User: The surface this binder covers is a patch of loops, helix segments and a little strand on an archaeal VapC9 PIN-like domain-containing protein. The binder is a 71-residue minibinder.

Target: METNWTWNNPVIVMQRVIVDACGWVAVIEAGINIDKALMETFGSKNLALVPKVLEELESLNDKKLMIPMLVSKSESFIPSNVDSKHTDDLLFALSIEKGWPVLTVDTQLKRRLSQANQPWIEVIGNSHLRFVD

Starting design: NDPGDTPEQRRRKMLAQILKRILRPVTREKIRALERLRTAGGEEADMLRMMINTLQKIINILEMMIEKLQQ

Computed backbone of the complex, before any changes:
């Protein structure tokens, strides 16, 4: 027994949210409490971080992005058997492999996920999250 | 399928895909319950929390099975 989602009945939560760089930036810029928002919207605050996404965020060189906080909330994942080093390909492949939603606001990635019947979580109205499947 | 897969590897991949297809509607039901919980109170909120907890346990079992099949 580990994570207690309900008051007296702890439940393991194995699902994760795959972080796209633009999704994280949108969360930070909106001032969203990511843990509270994910628990209310999806029921899991566990994050999956592809190393390429971390590199992209670090390249922005912006302390306001709170990258150490992102890292502390995440476990690292690399999708299997992917020929591309392009971030969107890695995020898409991991989504297919795990069945986890991607936190993103990228219109092209969302279109691609939709076509593959994969869910995502997006920032709405610069104020809260929405689960889309 | 990977052309190098054995019959057993092909079966495991097929089963994992079936489980992912089951996982999706169960997750959707959890999401619907979470949405209703936002405005619920009293006994309805307690019922929704119990339902979400049950759905989460089912999701965890499906996740463990998928992970095991993909090892």
């Amino acid at each position: 027994m580990e994570t207690n989602w309900t008051w007296n009945n702890p439940v393991i939560v194995m699902q994760r949210v795959i972080v796209d760089a633009c999704g994280w930036v949108a969360v930070i810029e909106a001032g969203i409490n990511i843990d509270k928002a994910l628990m209310e919207t999806f029921g899991s605050k566990n994050l999956a971080l592809v190393p390429k996404v971390l590199e992209e965020l670090e390249s922005l060189n912006d302390k306001k992005l709170m990258i150490p906080m992102l890292v502390s909330k995440s476990e690292s994942f690399i999708p299997s058997n992917v020929d591309s080093k392009h971030t969107d390909d890695l995020l898409f492949a991991l989504s297919i492999e795990k069945g986890w939603p991607v936190l993103t606001v990228d219109t092209q990635l969302k279109r691609r996920l939709s076509q593959a019947n994969q869910p995502w979580i997006e920032v709405i109205g610069n104020s809260h999250l929405r689960f889309v499947d | 399928n990977d052309p190098g897969d054995t019959p057993e590897q092909r079966r495991r991949k097929m089963l994992a895909q079936i489980l992912k297809r089951i996982l999706r509607p169960v997750t959707r039901e959890k999401i619907r319950a979470l949405e209703r919980l936002r405005t619920a109170g009293g006994e309805e909120a307690d019922m929704l929390r119990m339902m979400i907890n049950t759905l989460q346990k089912i999701i965890n079992i499906l996740e463990m099975m998928i992970e095991k099949l993909q090892q």

How do they meet?

Expert: Binder helix 1 reaches target Q15, F42, N117, F131 and D133, while helix 2 lies along the target loop from V11 to Q15 and meets target W100. All structures and binding outcomes here are computed, and none is measured. Each candidate is compared with the baseline, the best design so far.

User: Binder R38, in helix 1, grazes target E40. Would R38K bind more weakly than the starting design, or more strongly?

Expert: More weakly, the prediction says. The candidate has no reliable pose, and so faint an original contact does not explain the loss.

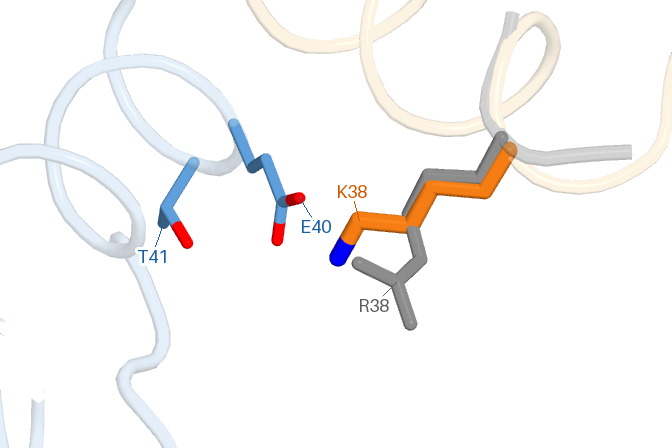
R38K beside target E40 and T41, with the old side chain gray, the new one orange and target residues blue. In every panel, a dashed line is a polar contact in that particular model; the text goes by what most predictions agree on, which may be fewer bonds.

User: Binder R24 hydrogen-bonds to target Q118 and the N117 backbone, binder T27 to target Q15, and binder K57 rests on target V11. Would one expect poorer binding from R24Y+T27F+K57A?

Expert: Yes, far weaker binding is predicted, with no dependable placement. Aromatic rings may fit badly where polar side chains made hydrogen bonds, but no substitution can be blamed individually.

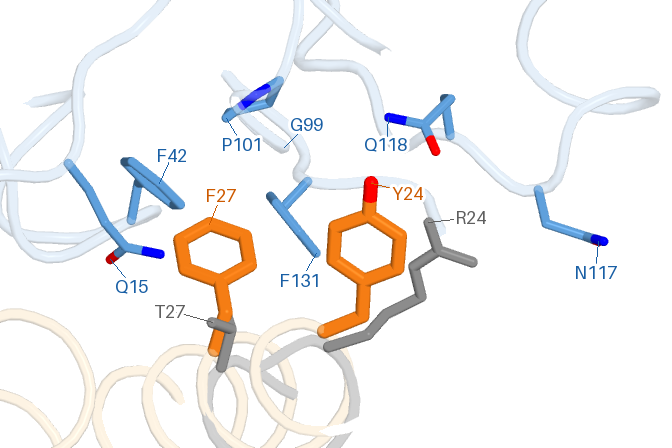
R24Y+T27F overlaid on the baseline pose, near target Q15, F42, N117 and Q118.

User: Binder I31, in helix 1, sits against target F42 and F131. Does I31V strengthen the binder's hold?

Expert: Yes, predicted binding strengthens greatly, and I31V enters the baseline. Valine still meets those rings, while binder R24 gains a salt bridge with target D133 and binder T27 settles against target F42. Being one carbon smaller, valine may let the helix seat better while keeping the contact hydrophobic.

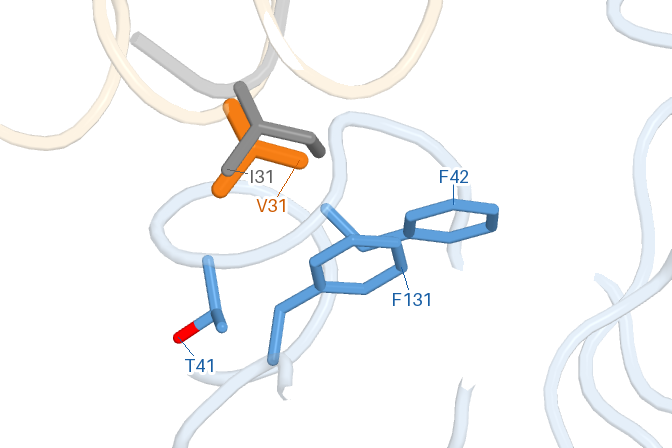
I31V with target T41, F42 and F131.

User: Binder E63, in helix 2, lies against target M14 and Q15 and hydrogen-bonds to target W100. Is binding preserved with E63P?

Expert: No, it is predicted to drop sharply. Proline makes no lasting contact and the pose shifts: binder M64 meets target V11 and I12, but binder K20 loses its bonds to the target backbone at I96 and E97. Proline lacks the amide hydrogen a helix needs, so it probably distorts helix 2 as well.

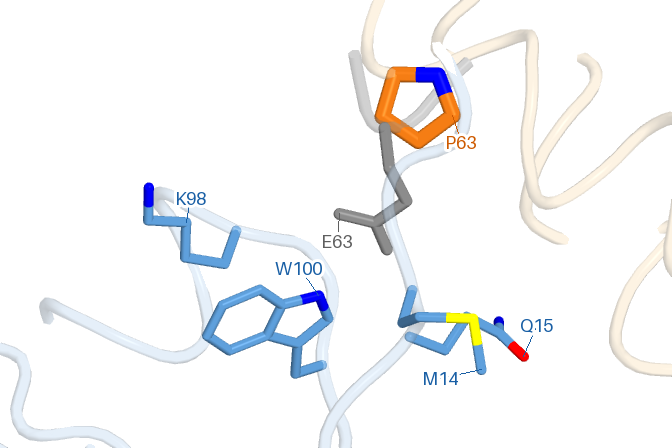
E63P with target M14, Q15, K98 and W100.

User: Binder R38 brushes target E40, binder I59 leans on target Q15, and binder E67 forms a salt bridge with target K98. What happens to affinity with R38Q+I59V+E67Q?

Expert: Predicted affinity falls steeply. Binder Q38 bonds to the target E40 backbone and binder V59 stays on target Q15, but binder Q67 trades the salt bridge for contact with target V13. Binder N60 also loses its bond to the target I12 backbone. The missing charge pair is a plausible cause, though it is not isolated.

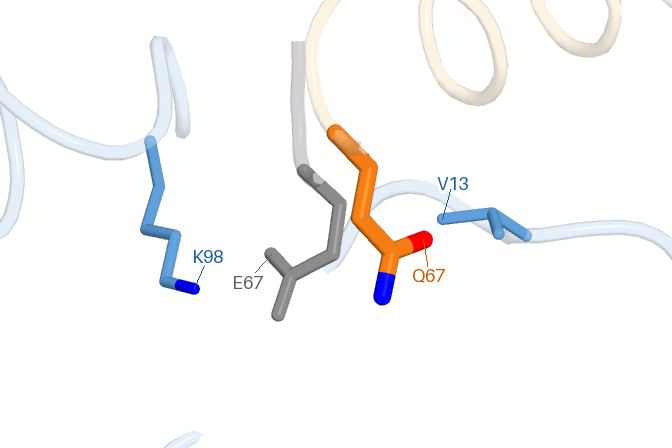
E67Q with target V13 and K98.

User: In helix 2, binder K57 now has no stable contact, binder E63 meets target M14, Q15 and W100, and binder E67 pairs with target K98. Does K57I+E63Q+E67D bind more tightly or more loosely than the baseline?

Expert: More tightly, as modelled, and all three substitutions carry forward. Binder Q63 keeps the bond to target W100, packs against that ring and adds a hydrogen bond to the target K98 backbone. Binder D67 retains the salt bridge, and binder I57 finds no regular partner. Unlike glutamate, glutamine can donate a hydrogen bond to a backbone carbonyl, which may help, although the credit belongs to the set.

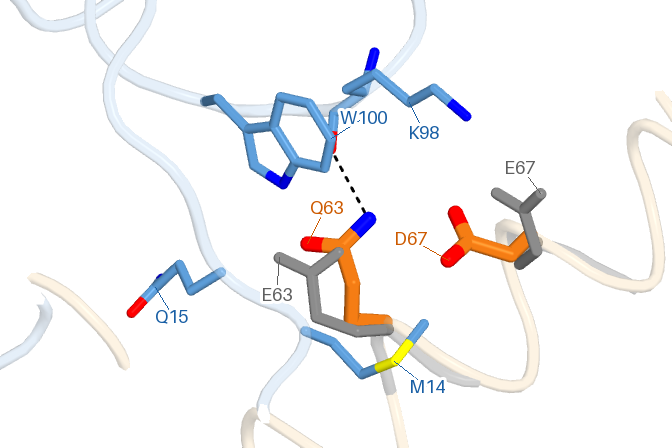
E63Q+E67D with target M14, Q15, K98 and W100.

User: Binder P25 has no lasting contact, binder K30 hydrogen-bonds to target Q15 and the F42 backbone, and binder Q63 engages target M14, K98 and W100. Would P25R+K30R+Q63D bind more weakly or more strongly?

Expert: Much more weakly, by prediction. Binder R25 stays unengaged, and binder R30 keeps the backbone bond and meets target G43 but loses target Q15. Binder D63 bonds to the target Q15 backbone, giving up target K98 and W100. Aspartate may be too short to replace glutamine here, though the other substitutions could contribute.

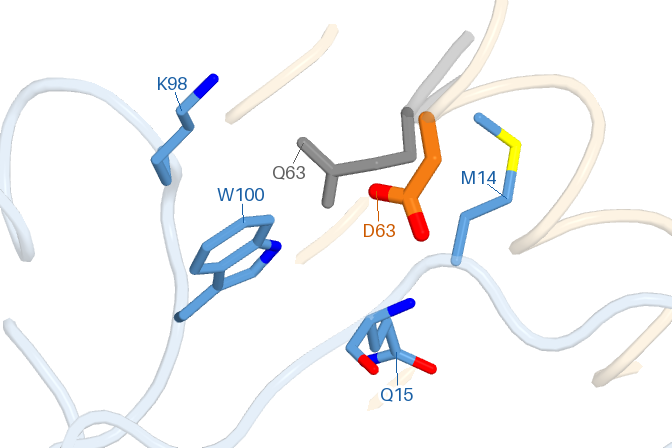
Q63D with target M14, Q15, K98 and W100.

User: In this baseline, binder N60 of helix 2 only skims target I12, V13 and M14. Would one expect N60M to bind less well?

Expert: No, comparable binding is expected, and the baseline keeps asparagine. Methionine grazes target V13. Binder Q63 and M64 also gain contact there, while binder Q63 leaves target M14, so gains and losses may cancel.

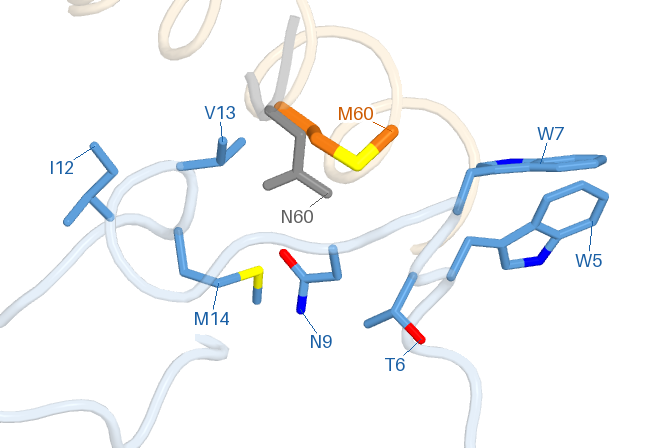
N60M with target residues including I12, V13 and M14.

User: Binder R21 has no regular partner, binder K30 bonds to target Q15 and F42, and binder Q56 brushes target Q15 and G43. Does R21Q+K30M+Q56G strengthen the hold?

Expert: No, modelled binding gets far weaker. Binder Q21 remains free, binder M30 and G56 make only glancing contacts, and binder Q63 loses its bond to target K98. Some new packing appears, including binder L23 on target Q15. Glycine's flexibility may destabilize helix 2, but its effect cannot be separated from the others.

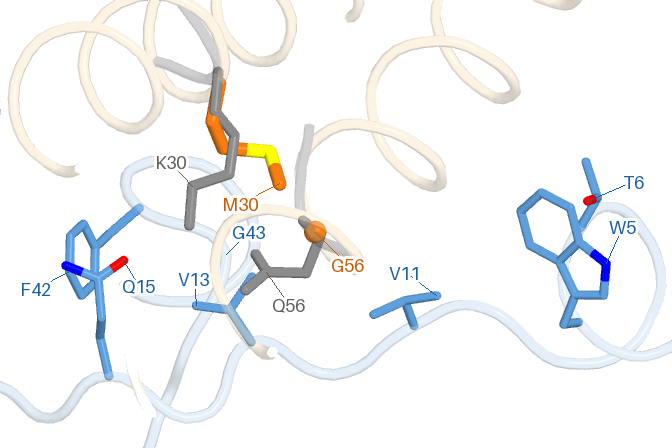
K30M+Q56G with target V11, V13, Q15, F42 and G43.

User: Binder L23 lightly touches target Q15, K98 and G99, binder R24 bonds to the target N117 backbone, and binder N53 grazes target W5. Is binding preserved with L23I+R24D+N53I?

Expert: No, it is predicted to be greatly reduced, and the pose is uncertain. One possibility is that aspartate at binder position 24 cannot replace arginine's hydrogen bond and brings negative charge near target D133.

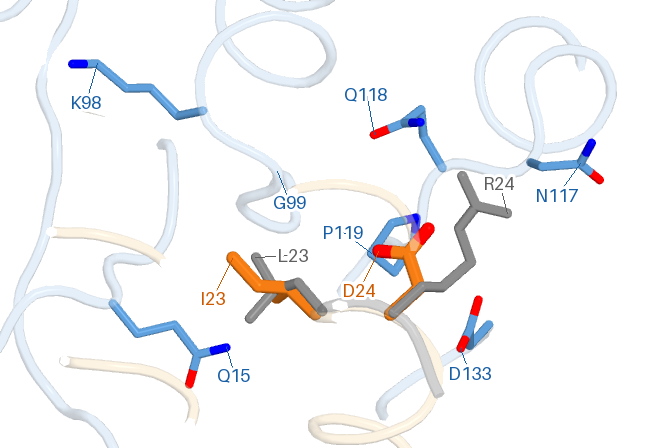
R24D+L23I overlaid on the baseline pose, near target Q15, G99, N117, Q118 and D133.

User: Along helix 1, binder L23 has those same light contacts, binder R28 forms a salt bridge with target D133, and binder L34 rests on target F42. What happens to affinity with L23S+R28H+L34G?

Expert: Computed affinity falls a long way, and no trustworthy arrangement emerges. Histidine is shorter than arginine and mostly uncharged, while serine and glycine remove hydrophobic surface and favor helices less than leucine does. Any of these could matter.

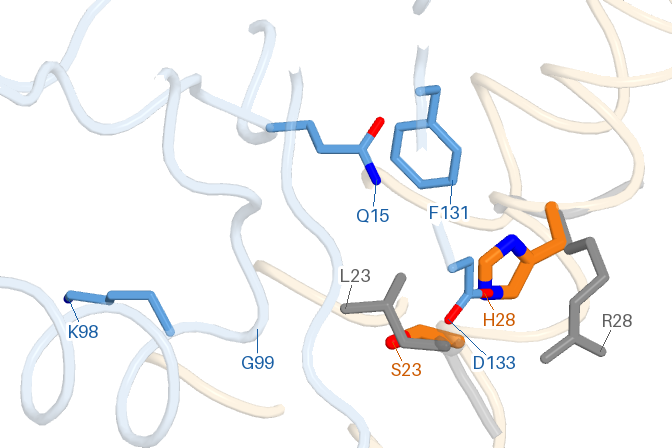
R28H+L23S overlaid on the baseline pose, near target Q15, K98, G99, F131 and D133.

User: Binder K30 bonds to target Q15 and F42, binder R38 now bonds to target T41, and binder D67 pairs with target K98. Is K30L+R38H+D67M tighter or looser than the baseline?

Expert: Far looser, according to the prediction. Binder L30 only skims lysine's partners, binder H38 lies against target E40, and binder M67 grazes target M14. Binder V31 also leaves target F42, and binder Q63 loses its bond to target K98. Removing so much polar pairing at once may be costly, but each substitution's share is unknown.

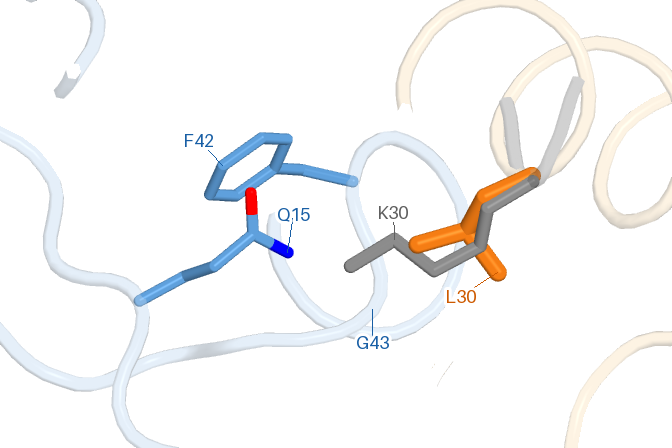
K30L with target Q15, F42 and G43.

User: Binder Q56, in helix 2, makes faint contact with target Q15 and G43. Would Q56R bind more weakly or more strongly?

Expert: More weakly, as computed. Arginine just brushes target G43, binder M64 gains target V13, and binder Q63 loses target M14. Similar shifts accompany N60M without a penalty, so the contacts do not explain this result.

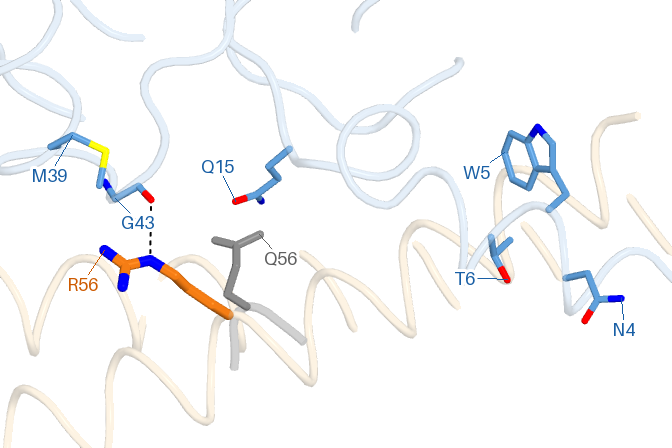
Q56R with target residues including W5, Q15 and G43.

User: Binder L34 sits on target F42, binder N60 skims target I12 to M14, and binder Q63 hydrogen-bonds to target K98 and W100. Would one expect poorer binding from L34V+N60L+Q63M?

Expert: Yes, much weaker binding is predicted. Binder V34 meets target E40 and T41 instead of F42, and binder L60 rests on target V13. Binder M63 lies against target Q15 and W100 without hydrogen bonds. Losing either the contact with phenylalanine or glutamine's bonds could account for the drop.

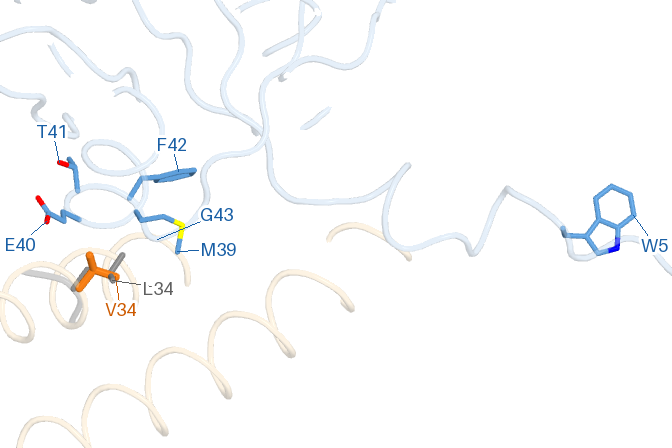
L34V with target residues including E40, T41 and F42.

User: Staying with binder L34 and its contact with target F42, does L34F alone strengthen binding?

Expert: No, predicted binding becomes far weaker, even though the ring touches target E40, F42 and G43. Wider contact need not mean better fit: the rigid ring may be too bulky for a spot that suits leucine.

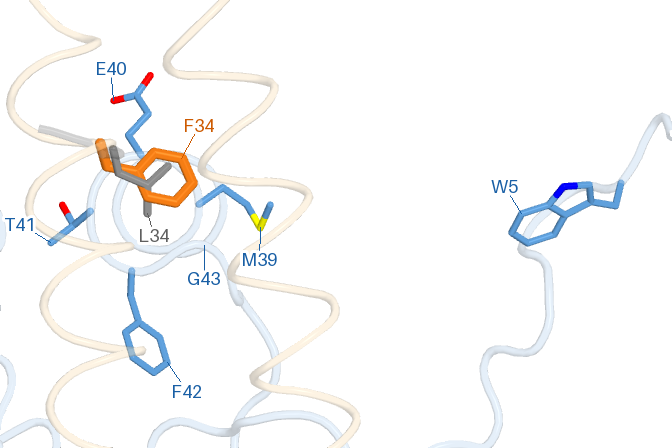
L34F with target residues including E40, F42 and G43.

User: Binder L23, in helix 1, only just reaches target Q15, K98 and G99. Is binding preserved with L23Y?

Expert: Preserved and improved, the prediction says, so L23Y joins the baseline. Tyrosine lies against target Q15 and G99 and hydrogen-bonds to that glutamine, while binder Q56 gains contact with target V13. The ring probably fills space that leucine leaves open, with a hydroxyl suited to these polar surroundings.

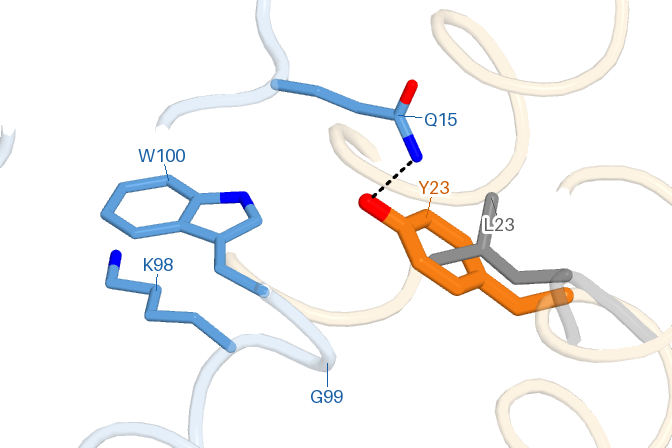
L23Y with target Q15, K98, G99 and W100.

User: Binder K30, in helix 1, still hydrogen-bonds to target Q15 and the F42 backbone. What happens to affinity with K30L alone?

Expert: Predicted affinity holds about steady, and the baseline keeps lysine. Leucine merely brushes those residues, while binder Q56 gains a bond to the target G43 backbone, which may compensate. Lysine's hydrogen bonds appear dispensable, at least with binder Y23 present.

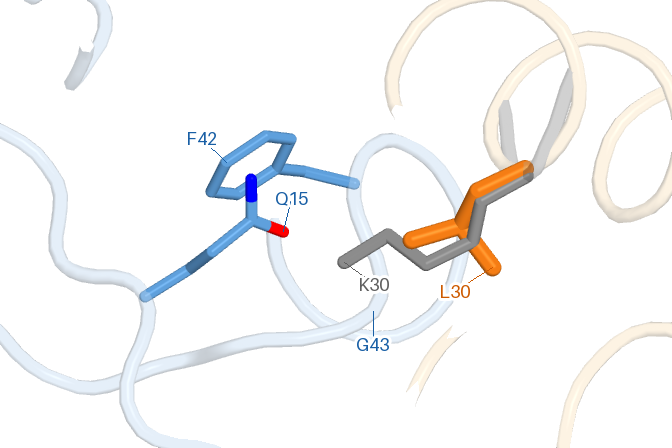
K30L with target Q15, F42 and G43.

User: Which design comes out best overall?

Expert: The one carrying L23Y+I31V+K57I+E63Q+E67D. It is predicted to bind far better than the starting design, and its interface is modelled with confidence.

Final design: NDPGDTPEQRRRKMLAQILKRIYRPVTREKVRALERLRTAGGEEADMLRMMINTLQIIINILQMMIDKLQQ

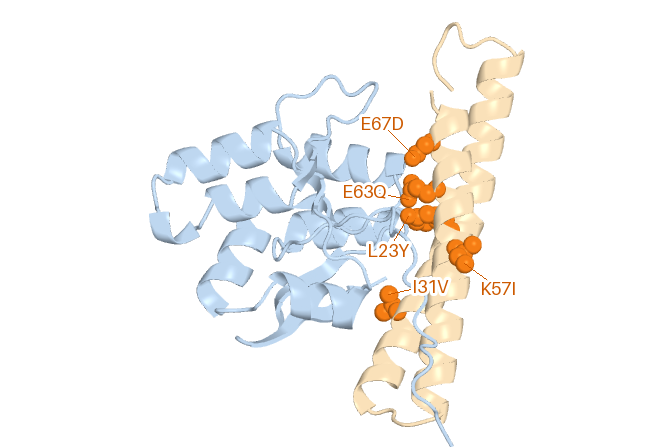
The whole final complex, with the target pale blue, the binder pale orange and side chains that differ from the start as orange spheres.

User: What does this target want from a binder?

Expert: On helix 1, the predictions favor carefully sized hydrophobic side chains facing target F42 and F131: valine over isoleucine at binder position 31, and leucine over phenylalanine at 34. They also favor tyrosine at 23, against target Q15 and G99. Binder R24 and R28 supply bonds to target N117, Q118 and D133, though the case for keeping them rests on combined substitutions.

On helix 2, the favored set includes glutamine at 63, bonding to target W100 and the K98 backbone, and an acidic residue at 67 opposite that lysine's charge. This evidence also comes from combinations. Binder positions 30 and 60 have some latitude, accepting leucine and methionine respectively with little predicted change.

The predictions disfavor proline at binder position 63, phenylalanine at 34, lysine at 38 and arginine at 56, along with combinations that put glycine into the helices or strip away the salt bridges.